# Substitutions at the interface of an antibody Fv and a Bacillaceae glutaredoxin

Target, a glutaredoxin from Bacillaceae: MKPVSEIIIYTNEQCGFCKQQLDWMRKNGIHYTIKDVKNNEEHRSELIKFGARGTPFTIIKTGSEEHKVLGFNKAKLEKLLL

Starting antibody Fv: VH: EVQLQESGPSLVKPSQTLSLTCSVTGDSITSNDWSWIRKFPGNKLEYMGYIEYDGDAYYHPSLKSRISITRDTSKNQYYLQLNSVTTEDTATYYCARDTYEYWGQGTSVTVSS VL: DIVLTQSPATLSVTPGDSVSLSCRASQSVMLFFHWYQQKSHESPRLLIKYASILASGIPSRFSGSGSGTDFTLSINSVETEDFGMYFCQQIYFYTTTFGGGTKLEIK

The two are predicted to dock like this:
Amino acid sequence: MKPVSEIIIYTNEQCGFCKQQLDWMRKNGIHYTIKDVKNNEEHRSELIKFGARGTPFTIIKTGSEEHKVLGFNKAKLEKLLL
Amino acid sequence: EVQLQESGPSLVKPSQTLSLTCSVTGDSITSNDWSWIRKFPGNKLEYMGYIEYDGDAYYHPSLKSRISITRDTSKNQYYLQLNSVTTEDTATYYCARDTYEYWGQGTSVTVSS
Amino acid sequence: DIVLTQSPATLSVTPGDSVSLSCRASQSVMLFFHWYQQKSHESPRLLIKYASILASGIPSRFSGSGSGTDFTLSINSVETEDFGMYFCQQIYFYTTTFGGGTKLEIK
């Protein structure tokens, strides 16, 4: 798989799956940027432009490619990040 | 100028497979997510499922045992298969981009002997 | 499934009236919620996306508000082309559902 250059996670603090995903990422030593969508209108606008259907919503950039992961989809995250 | 167009049979017999095609112009099917929705007599809308930009498909649980959504990226088309149809599958079928601002015109399908 | 309950089922108004249509979700869908208009023999037309964002090409007399479980579509000064069916939709995760609709009709 091509090298990961950026990981962005759109989150809402009241989201249980968001907490689970962040715990999993810390345990695996994965570095990421959090974008809170509850209190930040710009982050909500970004989420909306992706056509997202929930949180956590993860954007993984590898070179010129961009991958979108809806929810804490552990299997898909493992394939893209590990 | 994104346009979606449904095509397929207007009449299908019970127990057969309904197969529909959505042809997309003005956008690449690998750049967005794409849905199938149907409207029953009586104006009830049902979301059937969608295919993600990378080809993974997700289905409404009530249809999961008999639905398949696939695509052909070289033709810029995605497809609906619904197996073992009954008269209760009589509906107008729509394809739509999953951001829902672009819908096809709808295709009427009757399931009848 | 998340159940969406629209009320009222029918709303009879005179052109120029301002109206509000209600949709209640059985669980929180946060902002993942849309409103549609559908006229006879037409495809649904997206009016409001993500609870409050006016869709492209939709007149500003339409607006949406709410989050979580309680959502409202407002039409300020109803025009004759506004009569028809209105549907709410939640798009939360994989199991999208629609409300049963509100018919807006001339009094």

The site comprised the target's helical residues Arg44, Leu47 and Ile48, the loop from Gly51 to Thr55, a strand bearing His67, Lys68 and Leu70, and nearby Asn12, Asn73 and Lys76. Initially, the light chain covered the helix and loop, while heavy Glu52, Asp54 and Asp56 paired with Lys76. The target's Arg53 formed a salt bridge with heavy Asp98, hydrogen-bonded to heavy Tyr47 and lay against heavy Tyr50.

Binder residues are marked heavy or light and numbered sequentially along each chain; unmarked residues belong to the target. All structures and binding effects were computed, and none was measured. Each variant was built on, and compared with, the best design so far, termed the incumbent.

## The Ile48 helix and the adjoining loop

On my reading, light L31F/F93G was a predicted gain for binding. In CDR-L1, light Leu31 had rested against Arg44 alone, whereas the larger phenylalanine also reached Leu47 and Ile48. In CDR-L3, light Gly93 gave up the former ring's packing on Gly54, Thr55 and Leu70 but kept the backbone hydrogen bonding to Arg53. Neighbouring light Tyr94 gained hydrogen bonds to Arg53 and Asn73. Broader hydrophobic cover and a more flexible loop may both have helped, and the pair was carried forward.

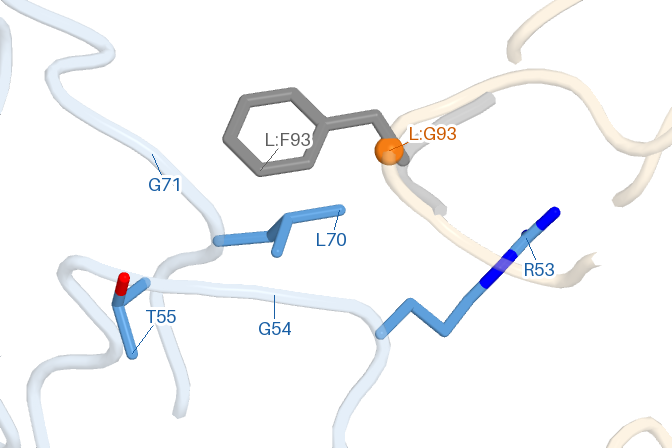
Light F93G beside target Arg53, Gly54, Thr55 and Leu70, with the old side chain in gray, the new in orange and the target's residues in blue. Only one of the repeated predictions is pictured each time, with dashes for its possible hydrogen bonds; the discussion ignores those that don't recur across predictions.

What light I53V did to predicted binding, relative to the incumbent, was essentially nothing. The shorter CDR-L2 side chain only grazed Ile48, and light Phe31 also lost its packing there. Close contact with Ile48 thus seemed to tolerate some loosening. The incumbent was retained.

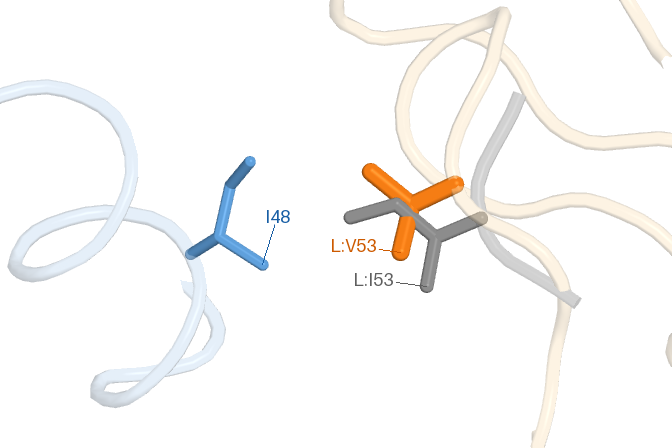
Light I53V beside target Ile48.

With heavy D98W, the binder likely ranked below the incumbent in modelled binding. Tryptophan in CDR-H3 lay against Arg53 and hydrogen-bonded to the Gly51 backbone, but the salt bridge was gone. So were the heavy Tyr47 bond to Arg53 and the light Phe31 contact with Leu47. An aromatic ring was apparently a poor replacement for the arginine's counter-charge, and heavy Asp98 stayed.

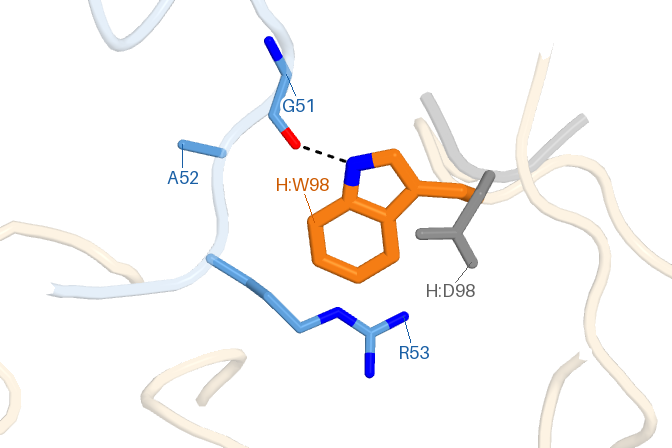
Heavy D98W with target Gly51, Ala52 and Arg53.

Heavy Y53V with light Y50R was, as I read it, a large predicted loss. Heavy Tyr53 had packed against Lys68 and hydrogen-bonded to its backbone, while light Tyr50 had covered Ile48 and bonded to the Ala52 backbone. The variant could not be placed reliably on the target, so its contacts were unknown. Removing aromatic supports from both sides of the site may explain the result, and the pair was discarded.

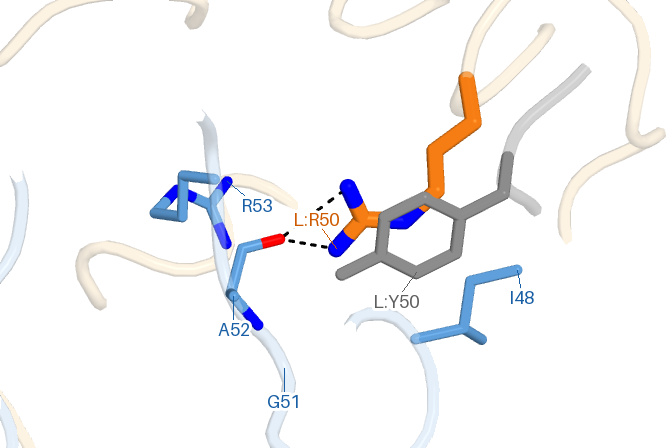
Light Y50R with target Ile48, Gly51, Ala52 and Arg53.

## CDR-L3 and the surroundings of Arg53

The effect of light G93W/T96W was to reduce predicted binding. Light Trp93 lost the backbone bonding to Arg53 and merely brushed Phe17, while light Trp96 pressed against Arg53 and Leu70, where threonine had made little contact. Light Phe32, Ile91 and Tyr92 gained contacts with the target loop. However, heavy Tyr53 lost its packing on Lys68, heavy Asp56 its bridge to Lys76, and light Phe31 its contact with Leu47. The added bulk seemed to have shifted the binder, and neither substitution was kept.

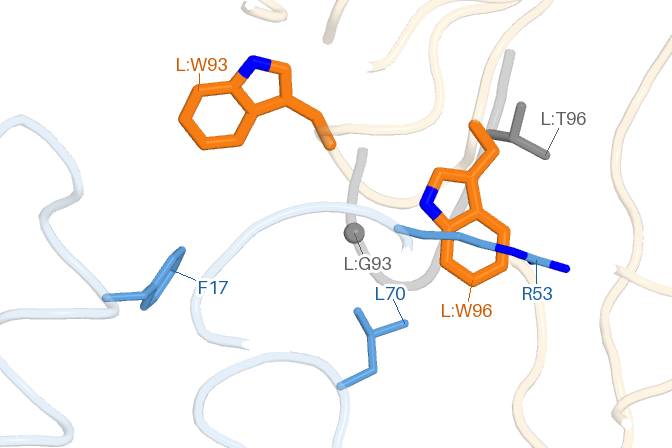
Light G93W/T96W with target Phe17, Arg53 and Leu70, the old binder laid onto the new pose.

With light M30E/Y92L/Y94H, the binder was expected to rank above the incumbent. Light Glu30 touched Asn12 more faintly than methionine had, and light Leu92 only skimmed Arg53 and Gly54, where tyrosine had packed on Gly54. Light His94 remained against Leu70 but lost the tyrosine's hydrogen bonds to Arg53, Leu70 and Asn73. These thinner contacts did not explain the improvement. All three substitutions entered the incumbent.

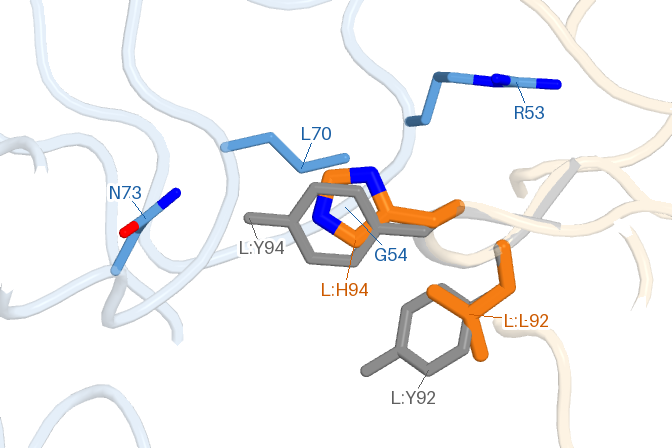
Light Y94H and Y92L with target Arg53, Gly54, Leu70 and Asn73.

I read heavy D56E with light T96Y as a large loss in predicted binding. The longer heavy Glu56 failed to keep the salt bridge with Lys76. Light Tyr96 packed against Arg53 and hydrogen-bonded to it, while heavy Tyr47 lost its own bond to that residue. The new ring may have intruded on the arginine's existing partners, although the two effects could not be separated. The variant was set aside.

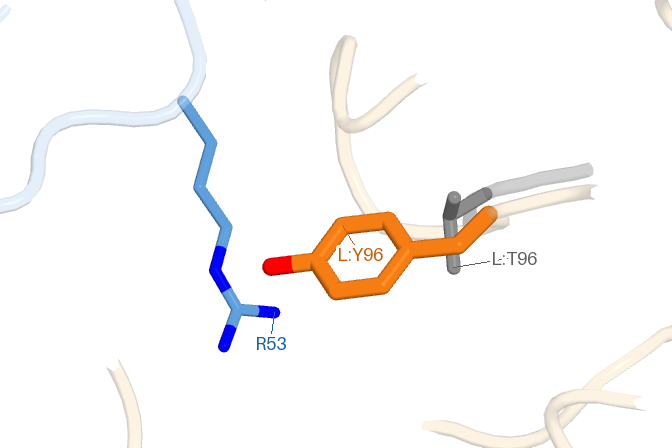
Light T96Y beside target Arg53.

What heavy D98F with light I91D did to modelled binding was reduce it sharply. Heavy Phe98 replaced the salt bridge to Arg53 with packing, and light Asp91 moved closer to Arg53 than isoleucine had been, without forming a bridge. Heavy Asp33 took over the charge pairing, but the heavy Tyr47 hydrogen bond again disappeared. This suggested that the placement of the acid mattered as well as its presence, and the incumbent stood.

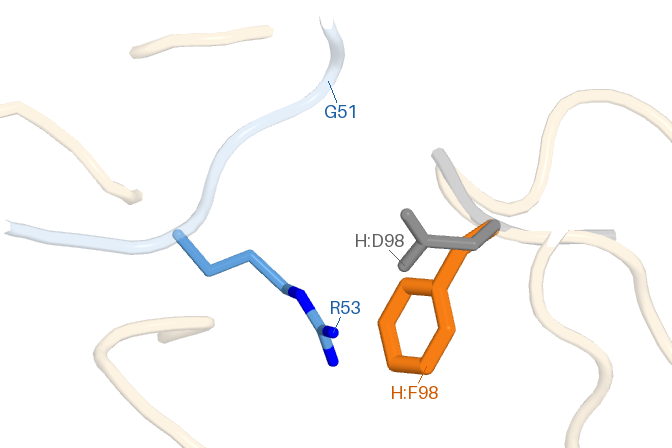
Heavy D98F with target Gly51 and Arg53.

## The Lys68 and Lys76 side, and light position 96

With heavy S31R, the binder likely ranked alongside the incumbent in predicted binding. The CDR-H1 serine had made no consistent contact, and arginine only just reached Lys68. The position appeared too peripheral to matter much, so serine remained.

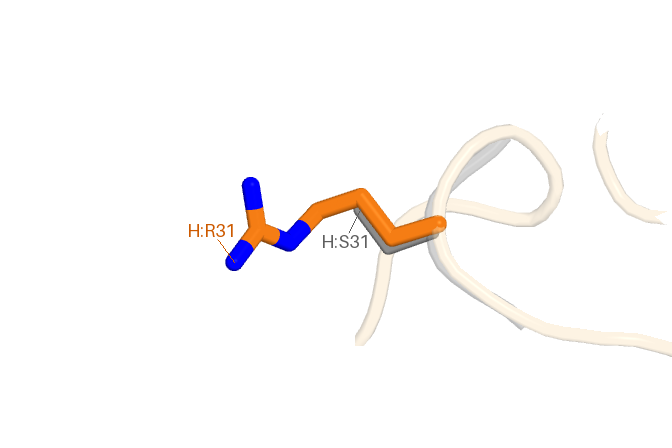
Heavy S31R, with no target residue close enough to be drawn.

Heavy D54F was, in my view, a computed loss for binding. The CDR-H2 aspartate had formed a salt bridge with Lys76, whereas phenylalanine lay against His67, Lys76 and Leu80. Because this substitution stood alone, it suggested that charge pairing here was worth more than broader nonpolar contact. It was not adopted.

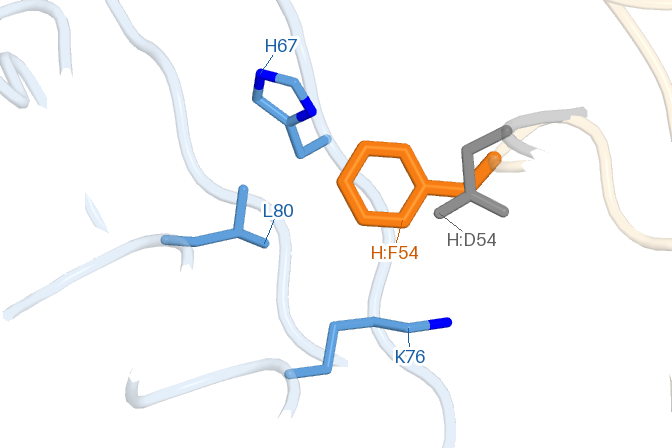
Heavy D54F with target His67, Lys76 and Leu80.

The effect of light T96S on predicted binding was to improve it. Serine, like threonine, scarcely met Arg53, but the backbone of adjacent light Thr95 gained a hydrogen bond to it. Removing a methyl group may have let the loop settle around the arginine, consistent with the poorer results of both variants bearing a ring at this position. This variant became the incumbent.

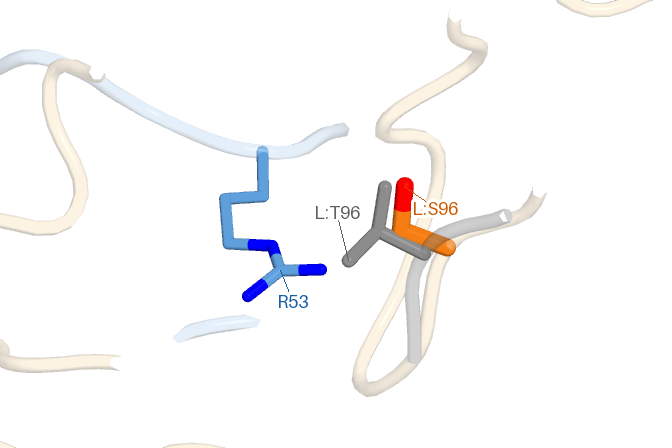
Light T96S beside target Arg53.

## CDR-H2, CDR-L2 and neighbouring loops

With heavy E52T/D54E and light Y50W, the binder was predicted to rank far below the incumbent. Heavy Glu54 preserved its bridge to Lys76, but heavy Thr52 lost that contact, as did the unchanged heavy Asp56. Light Trp50 covered Ile48 and Gly51 without the tyrosine's bond to the Ala52 backbone. Either polar loss could have been responsible, and none of the substitutions was kept.

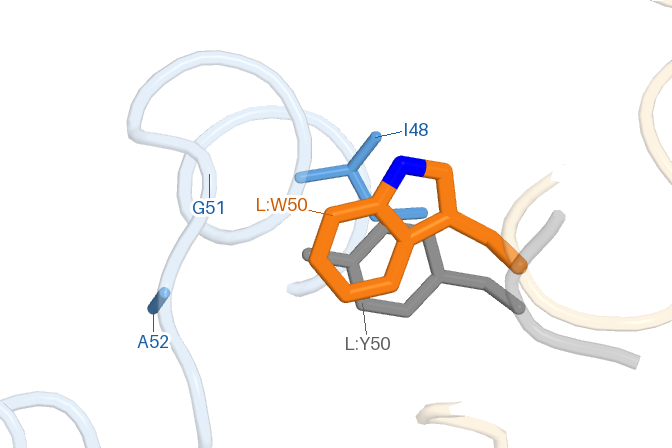
Light Y50W with target Ile48, Gly51 and Ala52.

As I read it, heavy S31Y/Y100W with light L92W was a predicted loss. Heavy Tyr31 stayed at the fringe of Lys68, heavy Trp100 lost the tyrosine's faint contact with Arg53, and light Trp92 packed on Gly54 more fully than leucine had. These modest changes offered no clear explanation, and the incumbent was retained.

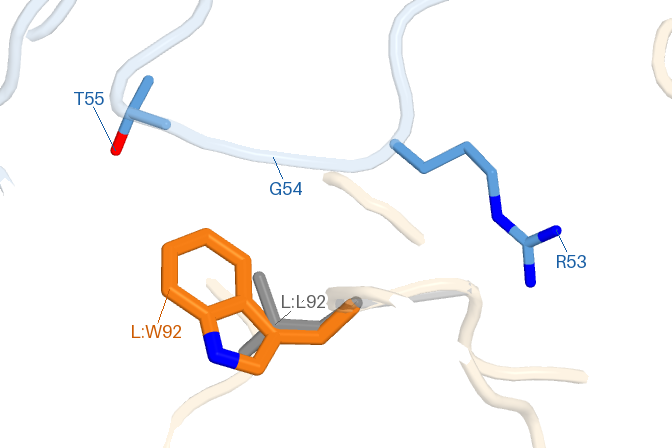
Light L92W with target Arg53, Gly54 and Thr55.

What heavy D56N with light I53L did to computed binding was very little. Light Leu53 packed on Ile48 as isoleucine had, while neutral heavy Asn56 lost the bridge to Lys76. That bridge therefore seemed dispensable, unless leucine masked its cost, which pointed towards light Tyr96 in the earlier D56E/T96Y result. The pair was not carried forward.

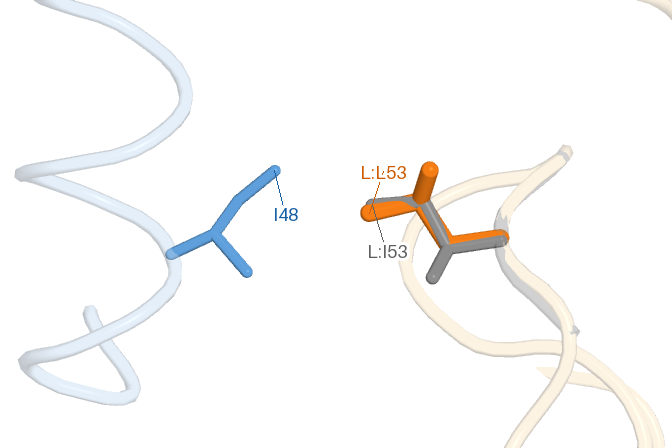
Light I53L beside target Ile48.

With heavy Y58D and light Y50T, the binder likely ranked far below the incumbent in modelled binding. Heavy Asp58 lost the tyrosine's hydrogen bond to Asn73, and light Thr50 still met Ile48 but no longer bonded to Ala52. The heavy Asp56 bridge to Lys76 and the light His94 contact with Leu70 also lapsed. New contacts from heavy Tyr100 to Arg53 and light Lys49 to Ile48 apparently did not compensate, and the variant was dropped.

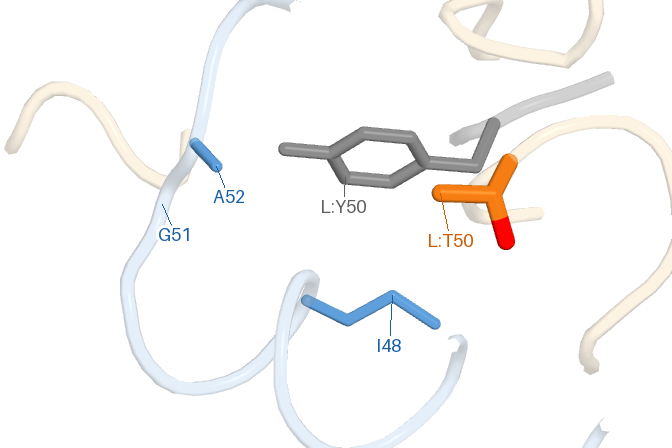
Light Y50T with target Ile48, Gly51 and Ala52.

## The resulting interface

The best design carried light M30E/L31F/Y92L/F93G/Y94H/T96S and an unchanged heavy chain. It was predicted to bind far better than the starting design, with a confidently modelled interface in which light Glu30 hydrogen-bonded to Asn12.

Its sequences were: VH: EVQLQESGPSLVKPSQTLSLTCSVTGDSITSNDWSWIRKFPGNKLEYMGYIEYDGDAYYHPSLKSRISITRDTSKNQYYLQLNSVTTEDTATYYCARDTYEYWGQGTSVTVSS VL: DIVLTQSPATLSVTPGDSVSLSCRASQSVEFFFHWYQQKSHESPRLLIKYASILASGIPSRFSGSGSGTDFTLSINSVETEDFGMYFCQQILGHTSTFGGGTKLEIK

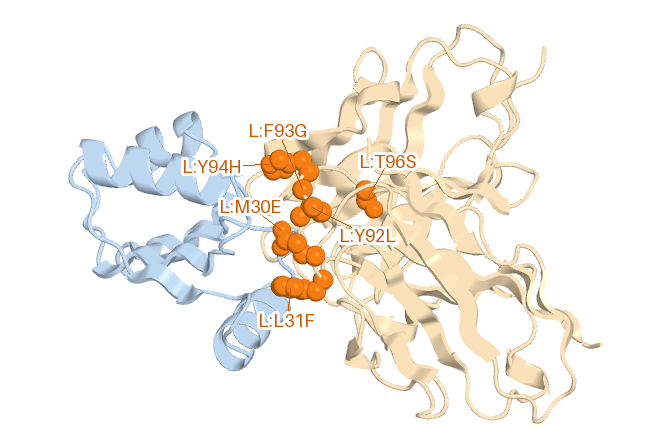
The whole final complex, with the target in pale blue, the binder in pale orange and side chains that differ from the start as orange spheres.

The predictions favored a binder organized around Arg53, with an acid at heavy 98, tyrosines at heavy 47 and 50, and backbone hydrogen bonds from CDR-L3. Small residues suited that loop, with serine at light 96 tested alone and glycine at light 93 supported only in combination. Lys76 favored an acid at heavy 54, accompanied by heavy Glu52, while the charge at heavy 56 appeared optional.

The helix and adjoining loop were best covered by phenylalanines at light 31 and 32 and tyrosine at light 50, with some latitude among aliphatic residues at light 53. Every variant replacing light Tyr50 fared far worse, although each carried other substitutions. Heavy Tyr53 and Tyr58, facing Lys68 and Asn73, also seemed worth preserving, on similarly mixed evidence. Above all, the predictions argued against crowding Arg53 with new rings, or trading the salt bridges of heavy Asp54 and Asp98 for aromatic packing.